The starting design is an antibody Fv directed at a restriction endonuclease type II-like domain-containing protein from Selenomonas.

Target sequence: MNNIETMFYNAWIERGEEEKKRGIRPTRIRPQVPCGGYIIDFVVDYRFQIDTIKVAIEIDGHESHKTKAQRFNDYARERFLMAKRMLVIRFAASEVFVDAAACVNEVWQILYGLDYSFYAYGGKKFDEGIQFEQDWSSGRIRRSPYEPSAVELTE

Starting design: VH: QVQLVQSGAEVKKPGASVKVSCRASGYTLTASLVSWVRQAPGQGLEWMGWIFVVLALTDYSQKLQGRVTMTTDTSTNTVYMELRTLQSDDTAVYYCARLVFDYDSSGRLPLTYVWGQGTTVTVSS VL: DVVMTQSPLSLPVTLGQPASISCRSSQSLVYKDGIILLNWFQQGPGQSPRRLIYKVSDRDSGVPDRFSGSGSGTDFTLKISRVEAEDVGVYYCMQDVQSPFTFGGGTKVEIK

Predicted complex (target, then binder):
């Protein structure tokens, strides 16, 4: 990890220590995760409903201009992470340098807000086109996450 | 306590629209859920809807569906509530209320409600 | 929609005496991990609402310990152990577990 990534990591761990004091089990963060020939800066497993989603947290260096090769690789990386169904949260290195704890808090605000808003909707508006591959029973239907279920959606 | 600052009082005629602003100071609204609540004279609190700013995700009360729109302007750290086709019974004080997610001993849930000062909207012929 | 029913609608109280306000929800207010998202708000004359209690029984920051909340299932209670002049106003229960979020009808507390 570079210096900026270390600042983010340390802020995450510090929040985890405060969570312990409040009786909350800290969420593990994994630095430098190899995946499909890429190295992801951080991966966090987040329990969302009955599933665990993977959150990729990426800290981008300062570049005012990128080469053609850099843009090509960046876009290929982005498509790979999206195809893996990772939630990607990206910070500029300057944001982390200014206030790493605020960046950590923003990750949690996004995750809490997604979880809370999905719960408050009761899943009704979010369910269209989304399939749970391991639905709540051992006999559940296996479906592509991109194809509507024939059996469950009404308008 | 951080306060939300709302736009000033408005007097409108039936059939017009009103757009009330709600600006946060000291913190960005990006990761916030903002509710709008109104109170007609002598009446209780009525929830109108909410917006989760980062997603521009909204839900509106069924009573107001089709007449209310909530939007954001991230460049000015502001949330807007627009109510169209005003009627006399829309006369009320309109509040924005920010819900900030945090953690405590019992888990991850909303812990903080911050209210704006209210905006009086009077609809009269 | 979740219906929140408060009683009484008006509660005249003698200074220094206790007050009790009831709230009933039409359905469960349980969020994840058994957390119950039931709030109590206070609104003084001409003022914005202020939260007193969240998660049934937790006092918000700066709320005096004469305010307490309790409840189980769908029945909830706000108590003021001894009413002071500054406690005059309207009290609302509110659920924020299921959209649309809903308030009770309010209870006006006033000094006899």
């Amino acid at each position: 990890m570079n210096n900026i990534e270390t600042m983010f990591y340390n802020a995450w761990i510090e929040r985890g220590e405060e969570e312990k004091k409040r009786g909350i089990r800290p969420t593990r963060i994994r630095p430098q995760v190899p995946c499909g020939g890429y190295i992801i800066d951080f991966v966090v497993d987040y329990r969302f409903q009955i599933d665990t989603i993977k959150v990729a947290i990426e800290i981008d260096g300062h570049e005012s201009h990128k080469t053609k090769a850099q843009r090509f690789n960046d876009y290929a990386r982005e498509r790979f992470l999206m195809a893996k169904r990772m939630l990607v949260i990206r910070f500029a290195a300057s944001e982390v340098f200014v206030d790493a704890a605020a960046c950590v808090n923003e990750v949690w605000q996004i995750l809490y807000g997604l979880d809370y808003s999905f719960y408050a909707y009761g899943g009704k508006k979010f369910d269209e086109g989304i399939q749970f591959e391991q639905d709540w029973s051992s006999g559940r239907i296996r479906r592509s996450p991109y194809e509507p279920s024939a059996v469950e959606l009404t308008e | 306590q951080v306060q939300l600052v709302q736009s000033g009082a408005e007097v409108k005629k039936p059939g017009a629209s009103v757009k009330v602003s709600c600006r946060a100071s000291g913190y960005t609204l990006t990761a916030s859920l903002v509710s709008w609540v109104r109170q007609a004279p002598g009446q209780g609190l009525e929830w109108m809807g909410w917006i989760f700013v980062v997603l521009a995700l909204t839900d509106y009360s069924q009573k107001l569906q089709g007449r209310v729109t909530m939007t954001t302007d991230t460049s000015t750290n502001t949330v807007y509530m627009e109510l169209r086709t005003l009627q006399s019974d829309d006369t009320a004080v309109y509040y924005c209320a920010r819900l900030v997610f945090d953690y405590d001993s019992s888990g991850r849930l909303p812990l903080t409600y911050v209210w704006g000062q209210g905006t009086t909207v009077t609809v009269s012929s | 929609d979740v219906v929140m029913t408060q009683s009484p609608l008006s509660l005249p109280v003698t200074l220094g005496q206790p007050a009790s306000i009831s709230c009933r929800s039409s359905q469960s207010l349980v969020y994840k991990d058994g957390i119950i998202l039931l709030n109590w708000f206070q609104q003084g004359p001409g003022q914005s609402p202020r939260r007193l209690i969240y998660k049934v029984s937790d006092r918000d920051s700066g709320v005096p310990d004469r305010f307490s909340g309790s409840g189980s299932g769908t029945d909830f209670t706000l108590k003021i152990s001894r009413v002071e002049a500054e406690d005059v106003g309207v009290y609302y229960c509110m659920q924020d577990v299921q959209s649309p979020f809903t308030f009770g009808g309010g209870t006006k507390v006033e000094i006899k």

Numbering runs sequentially along each chain, rather than by an antibody scheme. All structures and binding outcomes here come from computation, not measurement.

The Fv sits mainly on the target helix that runs through Q109, Y112, Y116 and Y121. Heavy CDR-H2 lies against target G113, L114, S117 and Y121, while the light chain meets target D115, Y116, Y119 and A120. Heavy Y103 reaches a second helix, around target R15 and R22. Each variant is compared with its parent, the best design up to that point.

## Light S99N

Light S99, in CDR-L3, rests against target A120, and their backbones share a hydrogen bond. Swapped into the parent, S99N sharply impairs predicted binding and is discarded. The variant has no reliable pose. Such a close backbone approach may leave too little room for asparagine.

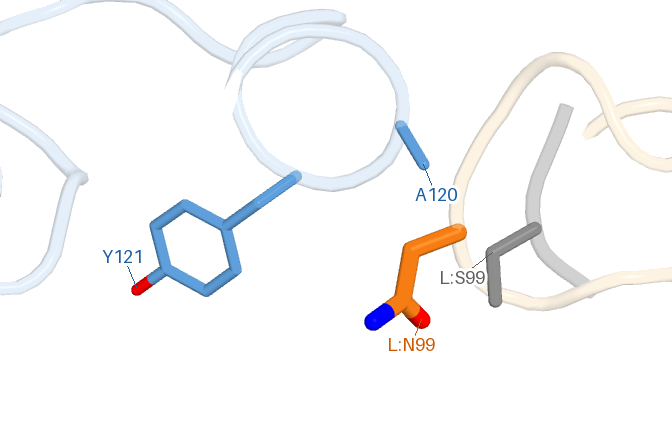
Light S99N near target A120 and Y121, with the old side chain gray, the new one orange and target residues blue. Here and below, any dashes link polar atoms that lie close in one sampled model; the description keeps to bonds found in a majority of the models.

## Heavy P110K

Heavy P110, in CDR-H3, lies against target Y116. The P110K variant is a keeper, predicted to bind better, and becomes the parent. The lysine makes no lasting target contact, the pose shifts, and heavy Y103 loses its packing against target R15. These contacts do not explain the gain, although removing proline may let the loop settle differently.

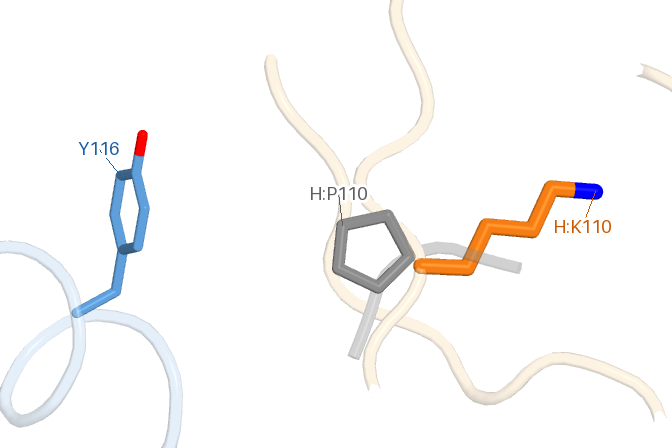
Heavy P110K beside target Y116.

## Heavy F52E

Heavy F52, in CDR-H2, covers target G113 and L114. The verdict on F52E is greatly reduced predicted binding, and the parent stays. No dependable pose emerges. Glycine leaves a flat patch on a helix that suits an aromatic ring, and glutamate probably both removes this packing and brings charge to a nonpolar surface.

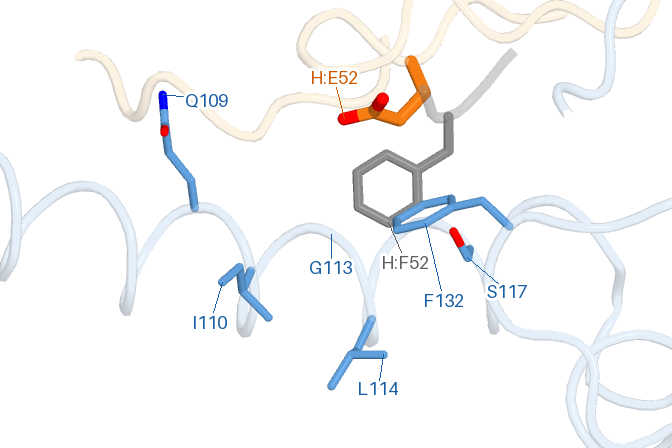
Heavy F52E with target Q109, I110, G113, L114, S117 and F132.

## Heavy V54D

Heavy V54, also in CDR-H2, has no consistent contact with the target. Placed in the parent, V54D severely weakens predicted binding and is set aside. The complex cannot be modelled with confidence. One possibility is that aspartate gives up water near the nonpolar target I110 and receives little in return.

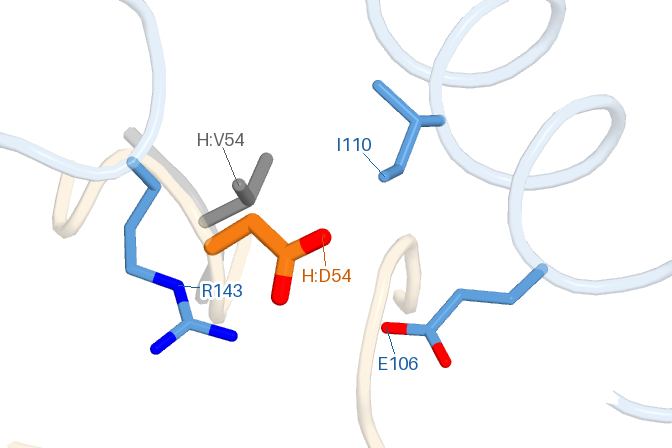
Heavy V54D, laid onto the parent's pose, near target E106, I110 and R143.

## Heavy Y103S and light D96R

This variant combines heavy Y103S with light D96R. In the parent, heavy Y103 touches target R22 and I24 and hydrogen-bonds to R22 through its backbone, while the backbone of light D96 bonds to target Y116. The pair is dropped, as it is predicted to bind far worse. Its pose is uncertain. Losing the aromatic ring or placing a long, positive side chain near target Y116 could each be responsible, and the two effects cannot be separated.

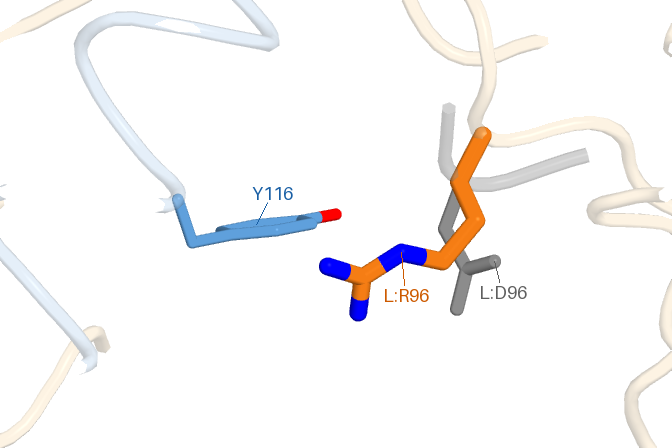
Light D96R, laid onto the parent's pose, beside target Y116.

## Heavy D102S

Heavy D102, in CDR-H3, only grazes target R22. The verdict on D102S is essentially unchanged predicted binding, so the parent is retained. The pose shifts, and the serine holds no regular contact. Opposite charges might suggest an important pairing with target R22, but this marginal contact appears to contribute little.

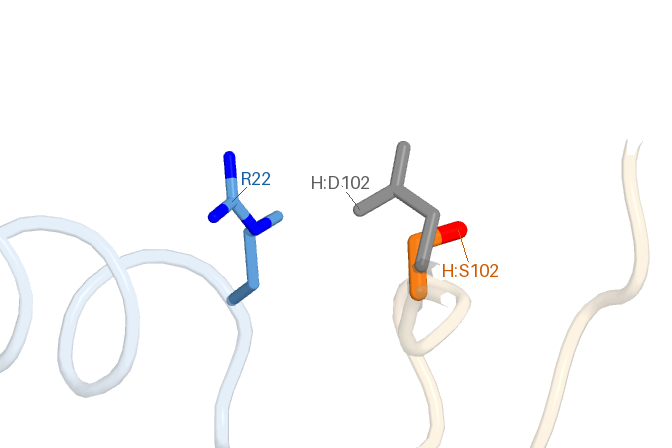
Heavy D102S near target R22.

## Heavy F101Q

Heavy F101 nestles against target Y112, G113 and Y116, with its backbone hydrogen-bonded to target Q109. Introduced into the parent, F101Q greatly impairs predicted binding and is not kept. No convincing pose is found. Glutamine could in principle preserve the backbone bond, so the likelier loss is the broad nonpolar ring between the two tyrosines.

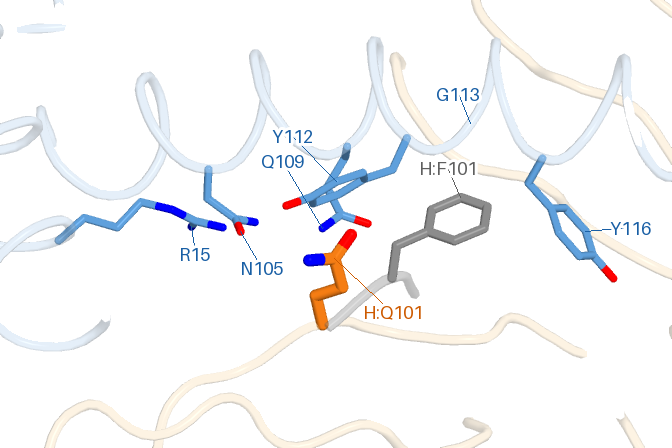
Heavy F101Q, laid onto the parent's pose, with target R15, N105, Q109, Y112, G113 and Y116.

## Heavy Y113E

Heavy Y113, near the end of CDR-H3, makes no persistent target contact. The Y113E variant is dropped, with far worse predicted binding. It has no trustworthy pose, and direct contacts offer no explanation. The tyrosine may support the loop or the pairing of the heavy and light chains.

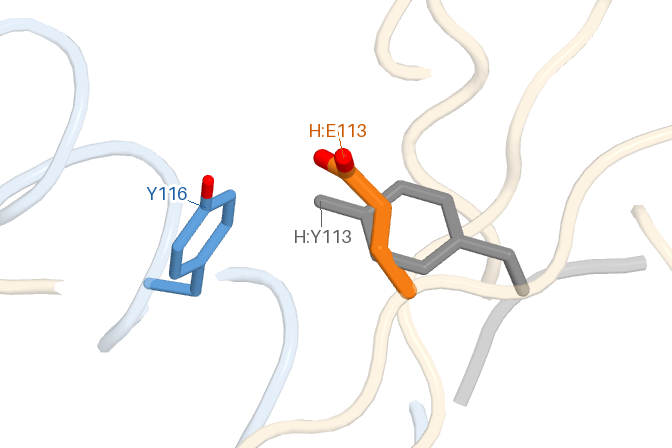
Heavy Y113E with target Y116.

## Light L37Y

Light L37, in CDR-L1, just brushes target Y116. The verdict on L37Y is much reduced predicted binding, and leucine stays. The variant cannot be placed reliably on the target. Several binder residues already surround target Y116, so a larger, more rigid side chain may crowd the pocket.

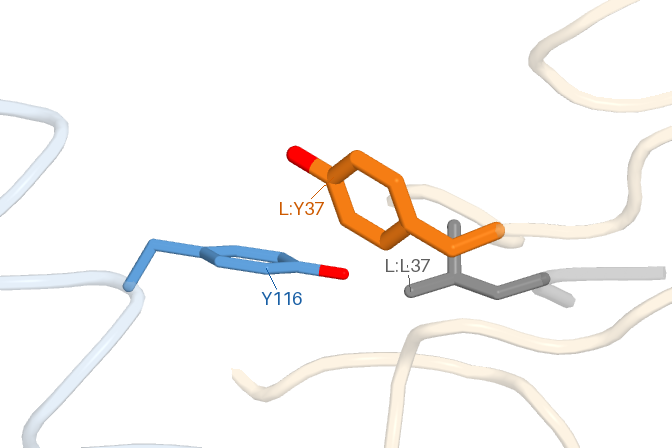
Light L37Y beside target Y116.

## Heavy V54F

Heavy V54 lacks a stable target contact in the parent. Swapped in, V54F boosts predicted binding and is carried forward alongside heavy P110K. The new ring packs against target L87, on a strand, and I110, on the helix. Phenylalanine apparently reaches a hydrophobic patch that valine is too short to use, which also fits the poor result with aspartate.

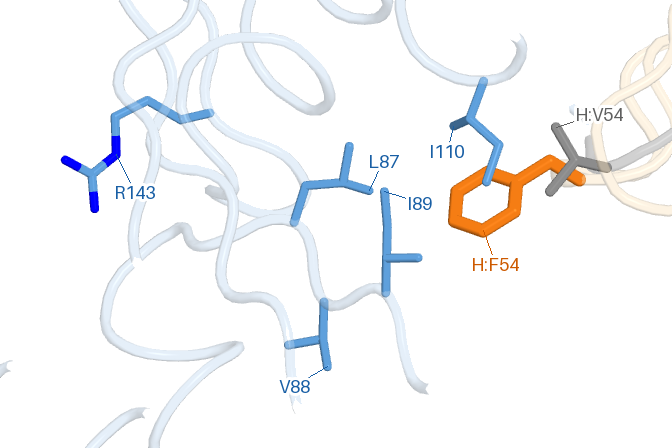
Heavy V54F with target L87, V88, I89, I110 and R143.

## Heavy F54T

Heavy F54 now spans target L87 and I110. The F54T variant is predicted to bind worse and is dropped. Threonine keeps the contact with I110 but misses L87. As the pose shifts, heavy L57 gains packing on target F126 and heavy T58 a backbone bond to target Y121, while heavy A31 leaves target I110. The gains seem insufficient to offset the smaller nonpolar surface at heavy position 54.

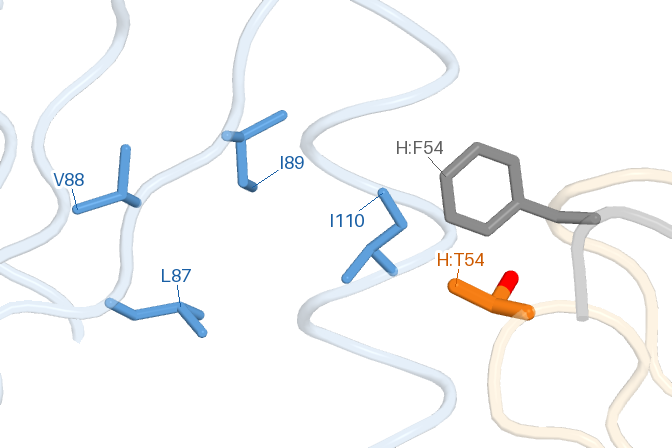
Heavy F54T with target L87, V88, I89 and I110.

## Heavy L99F

Heavy L99, at the base of CDR-H3, packs against target Y116. The verdict on L99F is reduced predicted binding, and the parent stands. Phenylalanine touches the same tyrosine, so the contacts alone do not account for the decline. As at light position 37, leucine may simply fit the space better than a ring.

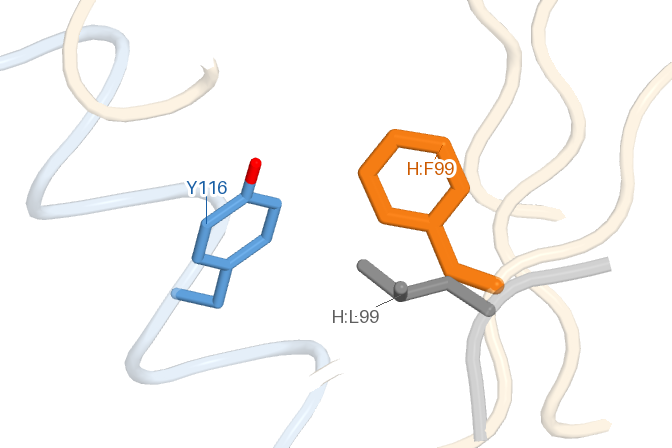
Heavy L99F beside target Y116.

## Light Y31E

Light Y31, in CDR-L1, lies against target Y116 and Y119. In the parent background, Y31E strongly impairs predicted binding and is rejected. Glutamate retains only the Y119 contact, and the pose moves. Heavy L109 picks up target Y112, but the light chain loses the backbone bond from V30 to target Y119, the salt bridge from K32 to target D115, and the packing of S99 on target A120. The ring probably positions this whole side of the interface.

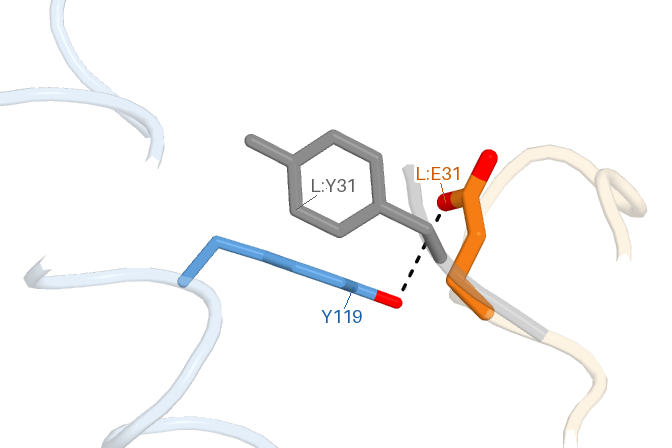
Light Y31E near target Y119, with the parent laid onto the new pose.

## Heavy L109F and T112P

Two CDR-H3 replacements come together here, heavy L109F and T112P, at positions with no sustained target contact. The double variant is a keeper, predicted to bind better, and becomes the parent. Neither new residue steadily touches the target. Elsewhere, heavy T30 gains packing on target I110, heavy V100 packs on target Q109, and heavy D102 hydrogen-bonds to target N105. Heavy F101 gives up its contacts with target Q109 and G113. A reshaped loop is a plausible cause, but neither replacement can be credited alone.

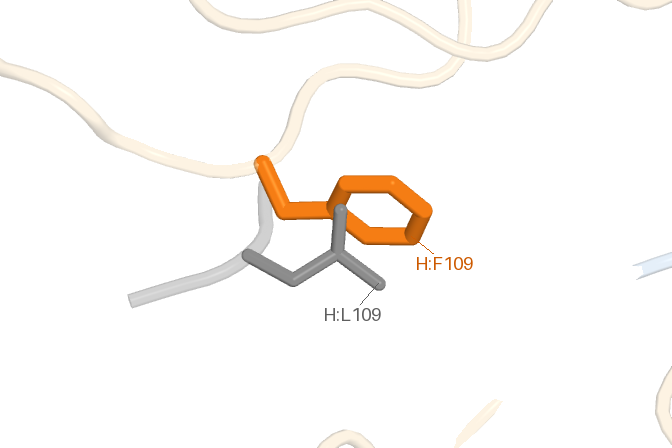
Heavy L109F, with no target residue close enough to be drawn.

## Light D33Y

Light D33, in CDR-L1, does not regularly touch the target. The verdict on D33Y is improved predicted binding, and this variant becomes the parent. The tyrosine packs against target Y112 and hydrogen-bonds to target D115. In the shifted pose, heavy Y103 gains packing on target I24 and light K32 on target Y119, while heavy D102 stops packing on target Q109. Tyrosine probably suits this site because it offers both a ring and a hydrogen-bond donor, and removes a negative charge near D115.

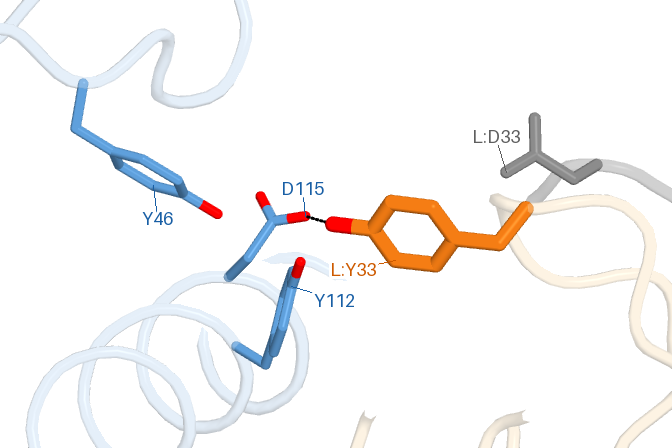
Light D33Y with target Y46, Y112 and D115.

## Heavy F54I

In this parent, heavy F54 touches target L87, I89 and I110. Swapped in, F54I greatly weakens predicted binding and is discarded. Isoleucine reaches only I110, and the pose shifts. Heavy D102 regains packing on target Q109, but heavy T30, heavy L33 and light Y33 lose theirs on target I110, S117 and Y112, respectively. Hydrophobicity alone seems insufficient: like valine and threonine, isoleucine falls short of the strand.

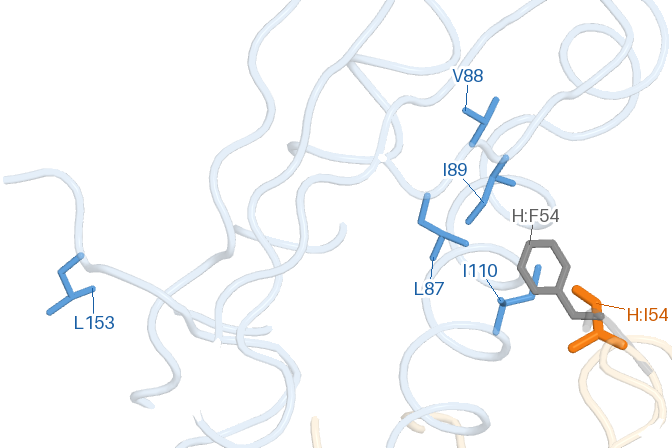
Heavy F54I with target L87, V88, I89, I110 and L153.

## What the target asks of a binder

The best design carries heavy V54F, L109F, P110K and T112P together with light D33Y. It is predicted to bind far better than the starting design, and its interface is modelled with confidence.

Final design: VH: QVQLVQSGAEVKKPGASVKVSCRASGYTLTASLVSWVRQAPGQGLEWMGWIFVFLALTDYSQKLQGRVTMTTDTSTNTVYMELRTLQSDDTAVYYCARLVFDYDSSGRFKLPYVWGQGTTVTVSS VL: DVVMTQSPLSLPVTLGQPASISCRSSQSLVYKYGIILLNWFQQGPGQSPRRLIYKVSDRDSGVPDRFSGSGSGTDFTLKISRVEAEDVGVYYCMQDVQSPFTFGGGTKVEIK

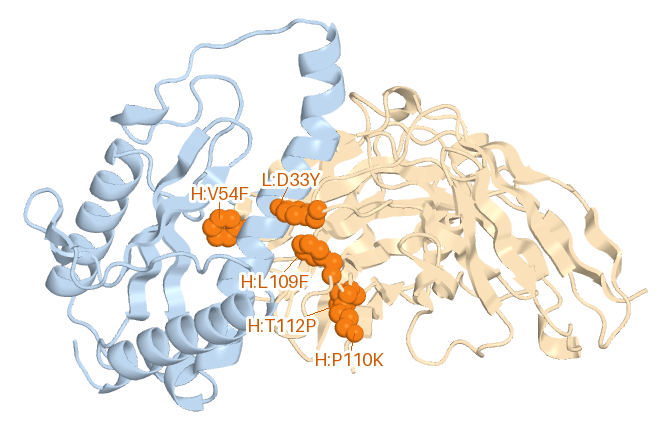
The final complex, with the target pale blue, the binder pale orange and side chains that differ from the start as orange spheres.

The predictions favor a close-fitting, largely aromatic grip on the target helix. Target Y116 is central, enclosed by heavy L33, L99 and F101 and light Y31, L37 and F101. Rings are favored at heavy 101, against target Y112 and Y116, at light 31, against target Y116 and Y119, and at heavy 52, over target G113 and L114.

At the edges, the predictions favor phenylalanine at heavy 54, reaching target L87, I89 and I110, and tyrosine at light 33, which joins light K32 in engaging target D115. In CDR-H3 they favor lysine over proline at heavy 110 and the pairing of heavy F109 with P112, possibly through loop shape, although heavy F109 does touch target Y112 in the final model.

The predictions argue against charged or polar replacements for the contacting rings, shorter side chains at heavy 54, and glutamate at heavy 113 despite that position's lack of steady contact. They also disfavor extra bulk where the fit appears close: leucine is preferred at heavy 99 and light 37, and the small serine at light 99.